Our target is killer suppression protein HigA, from Alphaproteobacteria. The site we are looking at is a patch of strands and neighbouring loops, one of them rich in proline, and our binder is a nanobody. All the structures are predictions, and every verdict on binding is computed from them rather than measured.

Here is the target: MELSFANAAIEKLCSNEREMKRRYGNDGARKLKTRLSELDAADRVGDLAAGNPHQLTGDLAGQYSLRLNGGNRLILAPVPPVPRAEDGSIAWAMVEHVMIMEIGDYHD

And here is the starting nanobody: QVQLQESGGGLVQPGGSLRLSCAASGSISSIAMMGWYRQAPGKQREPVAISFSNGATWYAEPVKGRFTISRDNAQNKVYLQMNSLKPEDTAVYYCWLLIGYTGRESWGQGTQVTVSS

We number sequentially along each chain, not by an antibody scheme. At the start, the binder's Met33, Tyr37, Pro47, Ile50 and Trp96 gather around the target's Pro80. Of the binder's three recognition loops, CDR2 lies against the target's strands, while CDR3 reaches its Gly62 and Arg84. This design is our first lead, and each round starts from the current lead.

## Round 1: F52L and G103H

The binder's Phe52, in CDR2, rests on the target's Ala77, Met99 and Met101. Its Gly103, in CDR3, makes a backbone hydrogen bond to the target's Arg84. Given F52L and G103H, the binder is predicted to bind far worse. No reliable complex emerges, so we cannot separate the cost of losing a ring from that of adding bulk.

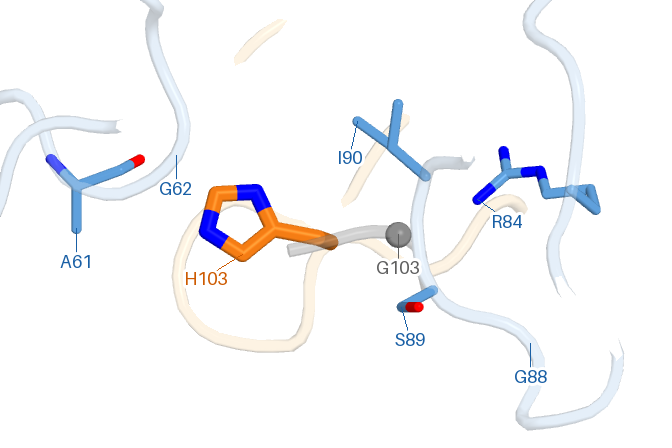
G103H overlaid on the earlier pose, with the old residue in gray, the new in orange, and target residues including Arg84 and Ile90 in blue. Throughout, dashed lines are the polar contacts of just the one model drawn; only those that persist from model to model count as bonds in the text.

## Round 2: G103V

G103V alone puts a branched side chain on the backbone that bonds to the target's Arg84. The complex is expected to be far looser than with the current lead. There is no trustworthy placement to inspect, though valine may fit poorly with the loop as it sits in this design.

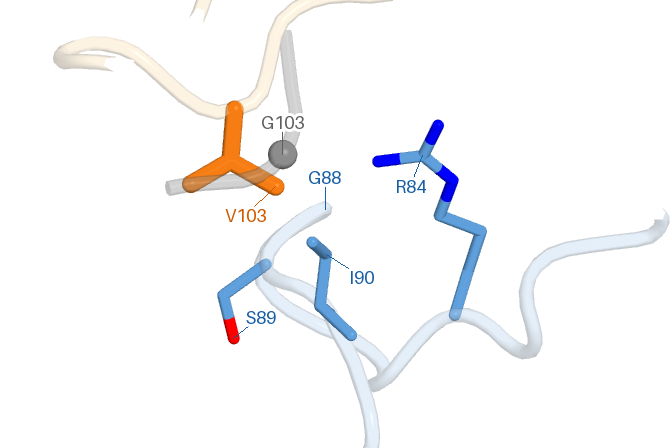
G103V overlaid on the earlier pose, near the target's Arg84, Gly88, Ser89 and Ile90.

## Round 3: F52A

F52A strips away the ring covering the target's Ala77, Met99 and Met101. This change hurts predicted binding badly, and the nanobody finds no convincing position. A methyl group probably cannot cover such a broad hydrophobic patch.

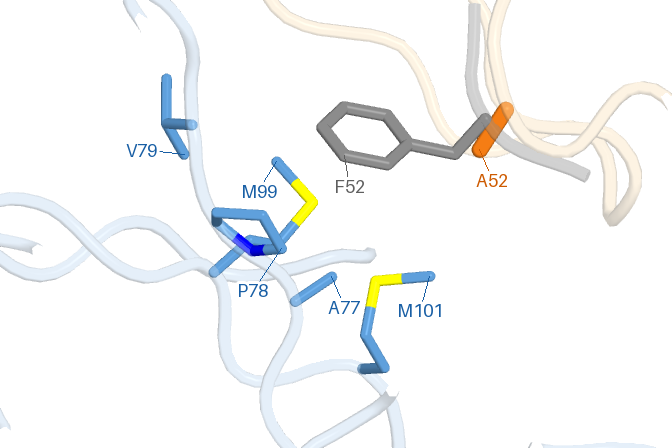
F52A overlaid on the earlier pose, facing the target's Ala77, Met99 and Met101.

## Round 4: G103A and R104K

In CDR3, G103A adds a methyl where the backbone bonds to the target's Arg84, and R104K swaps a positive side chain that only grazes that arginine for another. With both, the binder is expected to bind about as before, so we keep the current lead. Ala103 retains the bond and reaches the target's Ile90, while Lys104 stays marginal. Evidently a small side chain fits at 103.

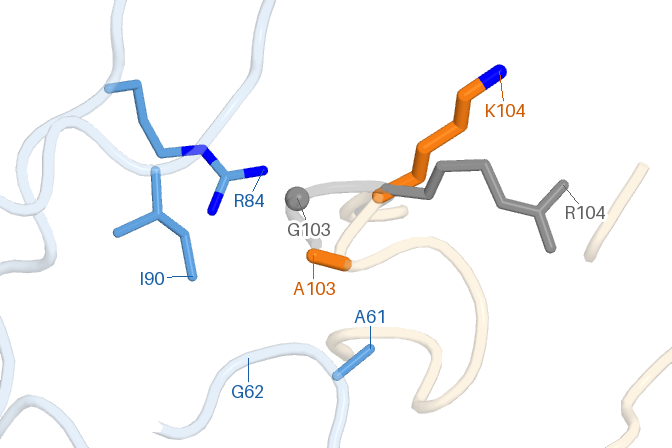
G103A and R104K near the target's Arg84 and Ile90, with the old binder overlaid on the new pose.

## Round 5: M33W and Y101Q

M33W enlarges a CDR1 residue lying against the target's Pro78 and Pro80. Y101Q removes a CDR3 ring that meets the target's Gly62, Gln63, Ala77 and Pro78. The resulting complex is predicted to be much looser, and its geometry is uncertain. Crowding at the prolines, lost aromatic packing or both could be responsible.

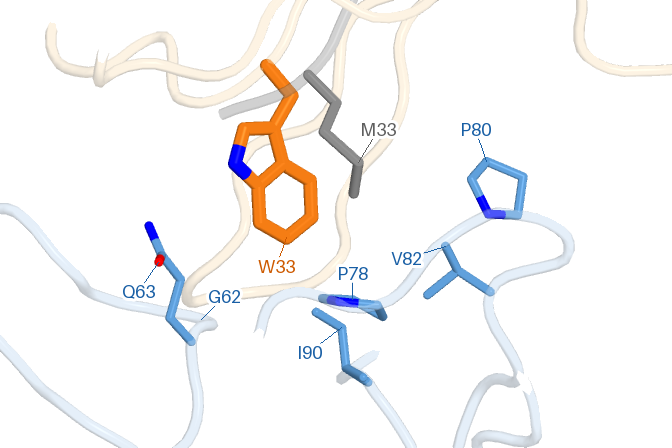
M33W beside the target's Pro78, Pro80 and Val82.

## Round 6: N54R

Asn54, in the binder's CDR2, leans on the target's Met101, and N54R makes it long and positively charged. The change sharply weakens predicted binding. We have no dependable contacts to read, but a compact, neutral residue may suit this spot better.

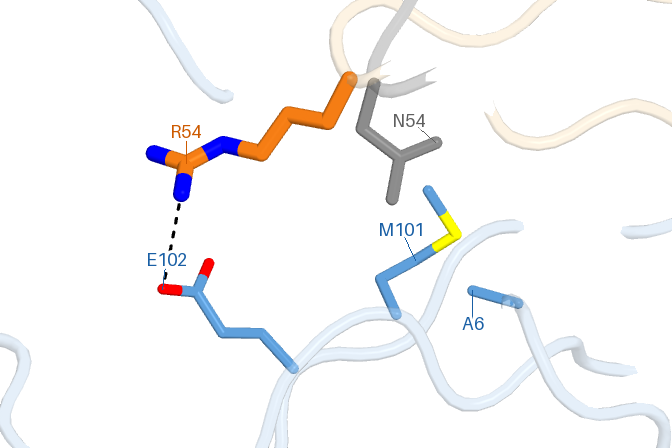
N54R near the target's Ala6, Met101 and Glu102.

## Round 7: A32F

Ala32, in the binder's CDR1, has no consistent contact with the target. If the binder is given A32F, it is predicted to bind far better, and this becomes the current lead.

The new ring settles against the target's Gln63, Ala77 and Met101, probably extending the hydrophobic cover that Phe52 provides. CDR3 adjusts too: Leu98 meets the target's Val82, and Gly100 forms a backbone hydrogen bond with the target's Gly62, although Glu105 loses its salt bridge to the target's Arg84.

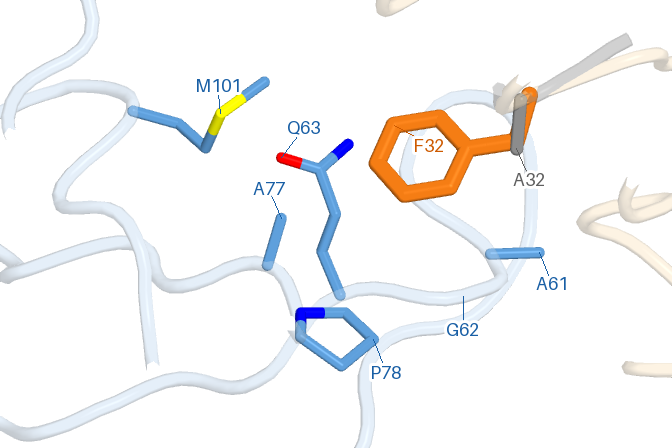
A32F with the target's Gln63, Ala77 and Met101.

## Round 8: I50V and G100P

I50V trims a CDR2 side chain touching the target's Pro80, and G100P stiffens the backbone that bonds to the target's Gly62. This complex is expected to be looser than with the current lead. Val50 still reaches Pro80, but Pro100 touches Gly62 without the hydrogen bond, and the binder's Phe32 slips off the target's Met101. Proline, rigid and lacking an amide hydrogen, may reshape the loop, though I50V could share the blame.

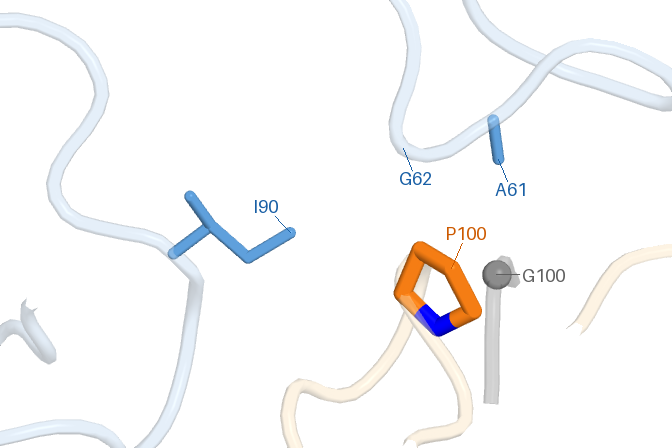
G100P near the target's Ala61, Gly62 and Ile90.

## Round 9: N54W and W96V

N54W puts a large ring where the binder touches the target's Met101. W96V takes one away at the base of CDR3, against the target's Pro80 and Val82. Together they do heavy damage to predicted binding, leaving no credible arrangement. We may be crowding one spot, hollowing out another, or both.

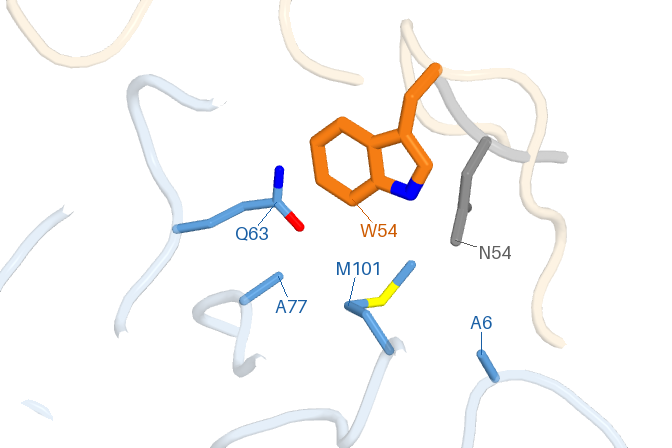
N54W with the target's Ala6, Gln63, Ala77 and Met101.

## Round 10: W58L and L98M

The binder's Trp58, in CDR2, covers the target's Val79 and His97, and its Leu98 contacts the target's Val82 and Ile90. Given W58L and L98M, it is predicted to bind worse. Leu58 keeps Val79 but trades His97 for the target's Met99, and Met98 holds only Ile90. The backbone bond to the target's Gly62 also goes. The salt bridge to Arg84 returns, apparently without making up for these losses.

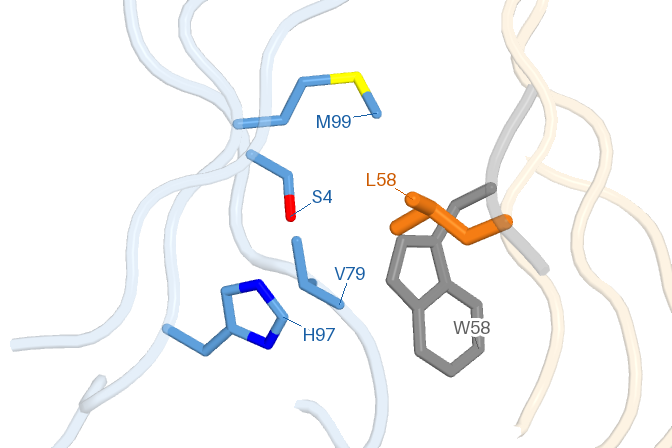
W58L beside the target's Val79, His97 and Met99.

## Round 11: G103V and E105D

Both changes face the target's Arg84: G103V where the backbone bonds to it, and E105D at an acid that now only brushes it. The complex bearing this pair is predicted to be tighter, and this design becomes the current lead.

Val103 keeps the bond and nestles against the target's Ala61 and Ile90, while the shorter Asp105 forms a salt bridge with Arg84. The binder gives up Leu98's packing and Gly100's backbone bond. Remember that G103V alone fares very badly in round 2. Phe32, Asp105 or both may let the loop sit so that valine fits.

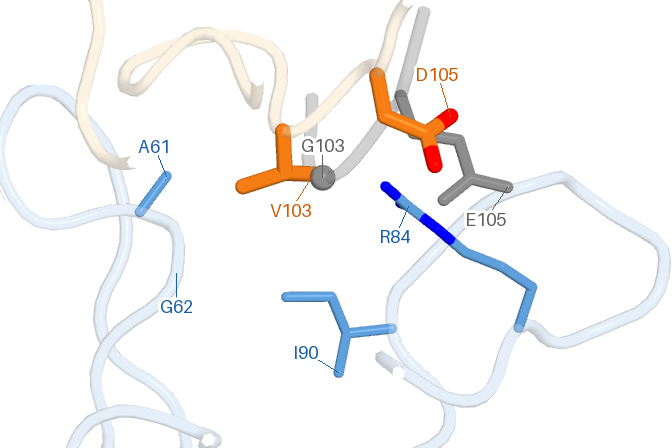
G103V and E105D with the target's Ala61, Arg84 and Ile90.

## Round 12: N54H and Y101A

N54H alters the binder's contact with the target's Met101. Y101A removes a ring that by now lies on the target's Gly58 and Asp59. The pair hurts predicted binding. His54 finds no lasting partner, Ala101 merely skims the target's Gly58 and Ala61, and the binder's Phe32 loses Met101. Both changed positions shed packing, so either could explain the decline.

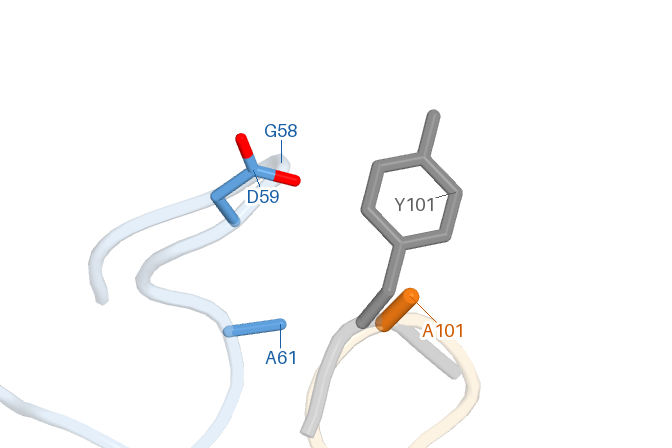
Y101A near the target's Gly58, Asp59 and Ala61.

## Round 13: F52Y and I99D

F52Y adds a hydroxyl to the ring on the target's Ala77, Met99 and Met101. I99D puts an acid at a CDR3 position with no regular target contact. With these changes the binder is predicted to bind better, and we carry both forward.

Tyr52 preserves the packing and adds a hydrogen bond to the backbone of the target's Pro78, while the binder's Asn54 gains one to the backbone of Met101. Asp99 still has no steady partner. The contacts point to tyrosine as the cause, but neither change is tested alone.

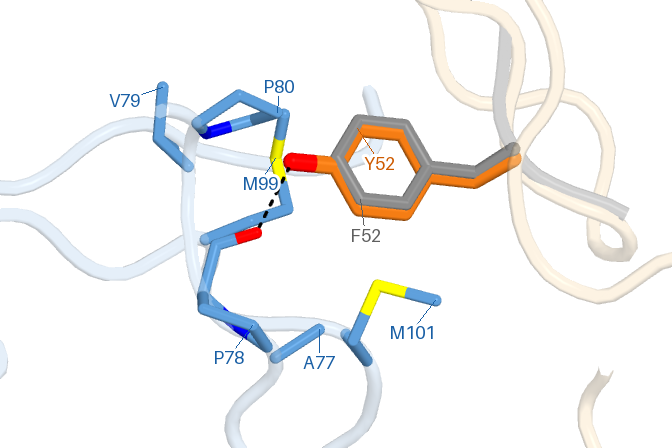
F52Y among the target's Ala77, Pro78, Met99 and Met101.

## Round 14: Y52P and Y101I

Y52P replaces the tyrosine that covers the target's methionines and bonds to its Pro78, and Y101I replaces the one on its Gly58. The complex is expected to be far looser than with the current lead, and the binder cannot be placed with confidence. Two rings are gone, and proline may also distort CDR2.

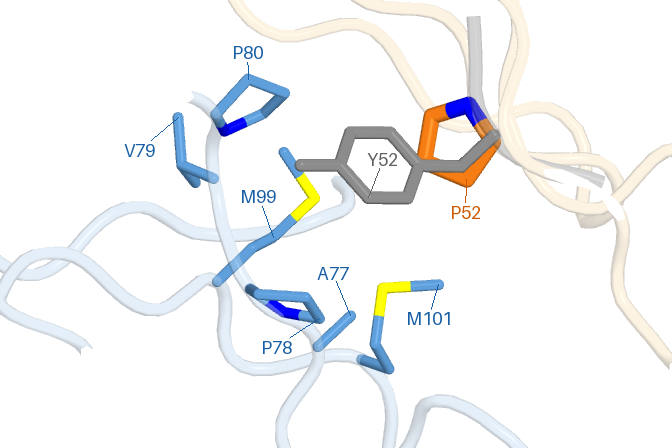
Y52P facing the target's Ala77, Pro78, Met99 and Met101.

## Round 15: Y101G and V103W

Y101G deletes the side chain on the target's Gly58, and V103W enlarges the one against its Ala61 and Ile90. Predicted binding suffers greatly. Trp103 spreads along the target from Asp59 to Gly62, keeping Ile90 and the Arg84 bond. But Gly101 loses touch, Phe32 leaves the target's Gly62 and Met101, and Asn54 loses its hydrogen bond. The tryptophan may win its contacts by prying the binder away elsewhere, though the missing tyrosine could matter as much.

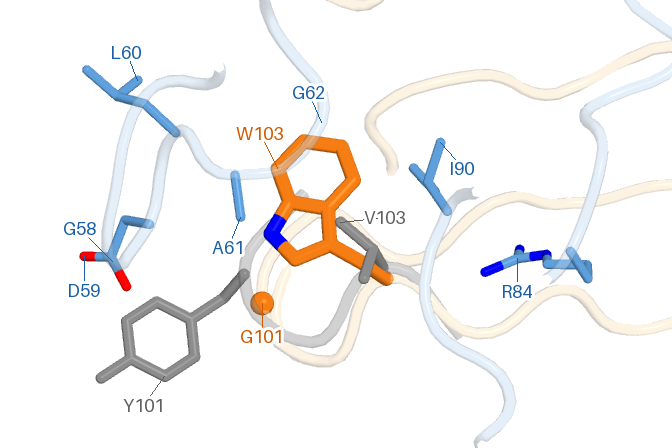
V103W and Y101G beside the target's Gly58 to Gly62 loop, Arg84 and Ile90.

## Round 16: A56R

The binder's Ala56, in CDR2, tucks against the target's Ala6 and Met99. If the binder is given A56R, it is expected to bind far worse. Arg56 keeps only Ala6, and the binder's Phe32 comes off the target's Ala77 and Met101. A long, charged side chain in this snug, nonpolar spot seems to shift the wider interface.

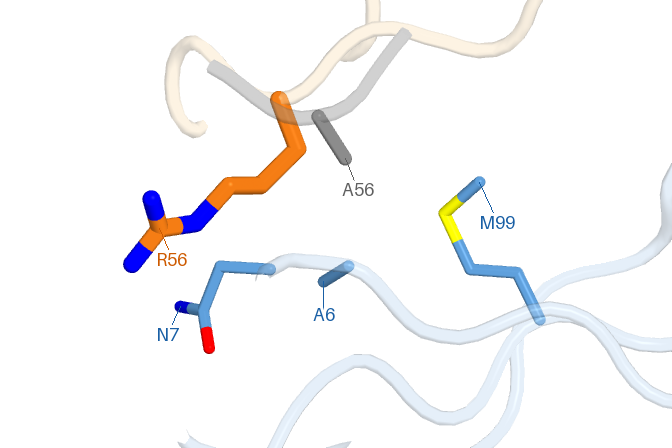
A56R near the target's Ala6, Asn7 and Met99.

## Round 17: Y52R and G100E

Y52R exchanges the ring on the target's Ala77 and methionines for a positive side chain. G100E adds an acid where the binder lightly touches the target's Gly58 to Ala61. The complex is predicted to be much looser, with no reliable structure to examine. Charge is probably costly on that hydrophobic patch, and losing glycine's flexibility may contribute.

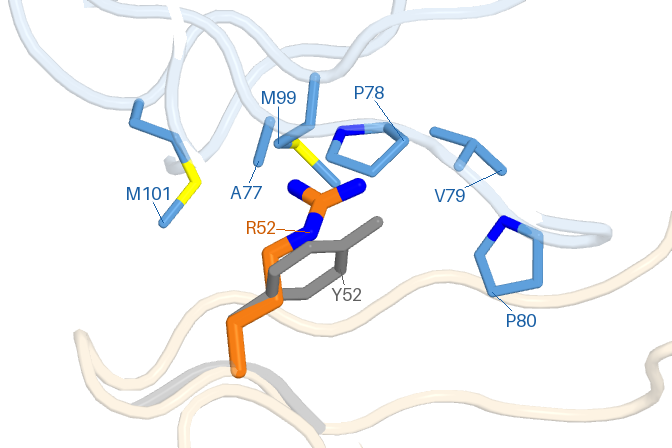
Y52R overlaid on the earlier pose, by the target's Ala77, Pro78, Met99 and Met101.

## What the predictions favor

Our best design is the lead from round 13, carrying A32F, F52Y, I99D, G103V and E105D. Its interface is modelled with confidence, and it is predicted to bind far better than the starting nanobody.

Here is its sequence: QVQLQESGGGLVQPGGSLRLSCAASGSISSIFMMGWYRQAPGKQREPVAISYSNGATWYAEPVKGRFTISRDNAQNKVYLQMNSLKPEDTAVYYCWLLDGYTVRDSWGQGTQVTVSS

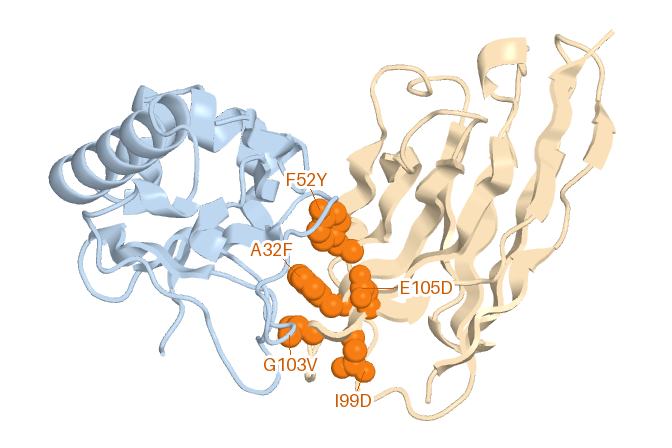
The final complex, with the target in pale blue, the binder in pale orange, and side chains that differ from the start as orange spheres.

So what does this target want? The predictions favor aromatic rings at binder positions 32 and 52, over the target's strand patch around Ala77 and Met101. Single changes support both rings, and tyrosine at 52 also offers a hydrogen bond to the target's backbone. Nearby, they favor a compact asparagine at 54 and a small alanine at 56.

The best design also keeps its hydrophobic cradle of Met33, Tyr37, Pro47, Ile50 and Trp96 around the target's Pro80, along with the binder's Trp58 and Tyr101, though none of these is tested alone. Facing the target's Arg84 and Ile90, the predictions favor valine at 103 together with aspartate at 105, in a binder that already has Phe32.

They argue against arginine at 54 or 56, against stripping rings from the interface and, less certainly, against proline at 100 or very large side chains at 103. Above all, they favor added contacts that leave the binder's cover of the target's strand patch intact.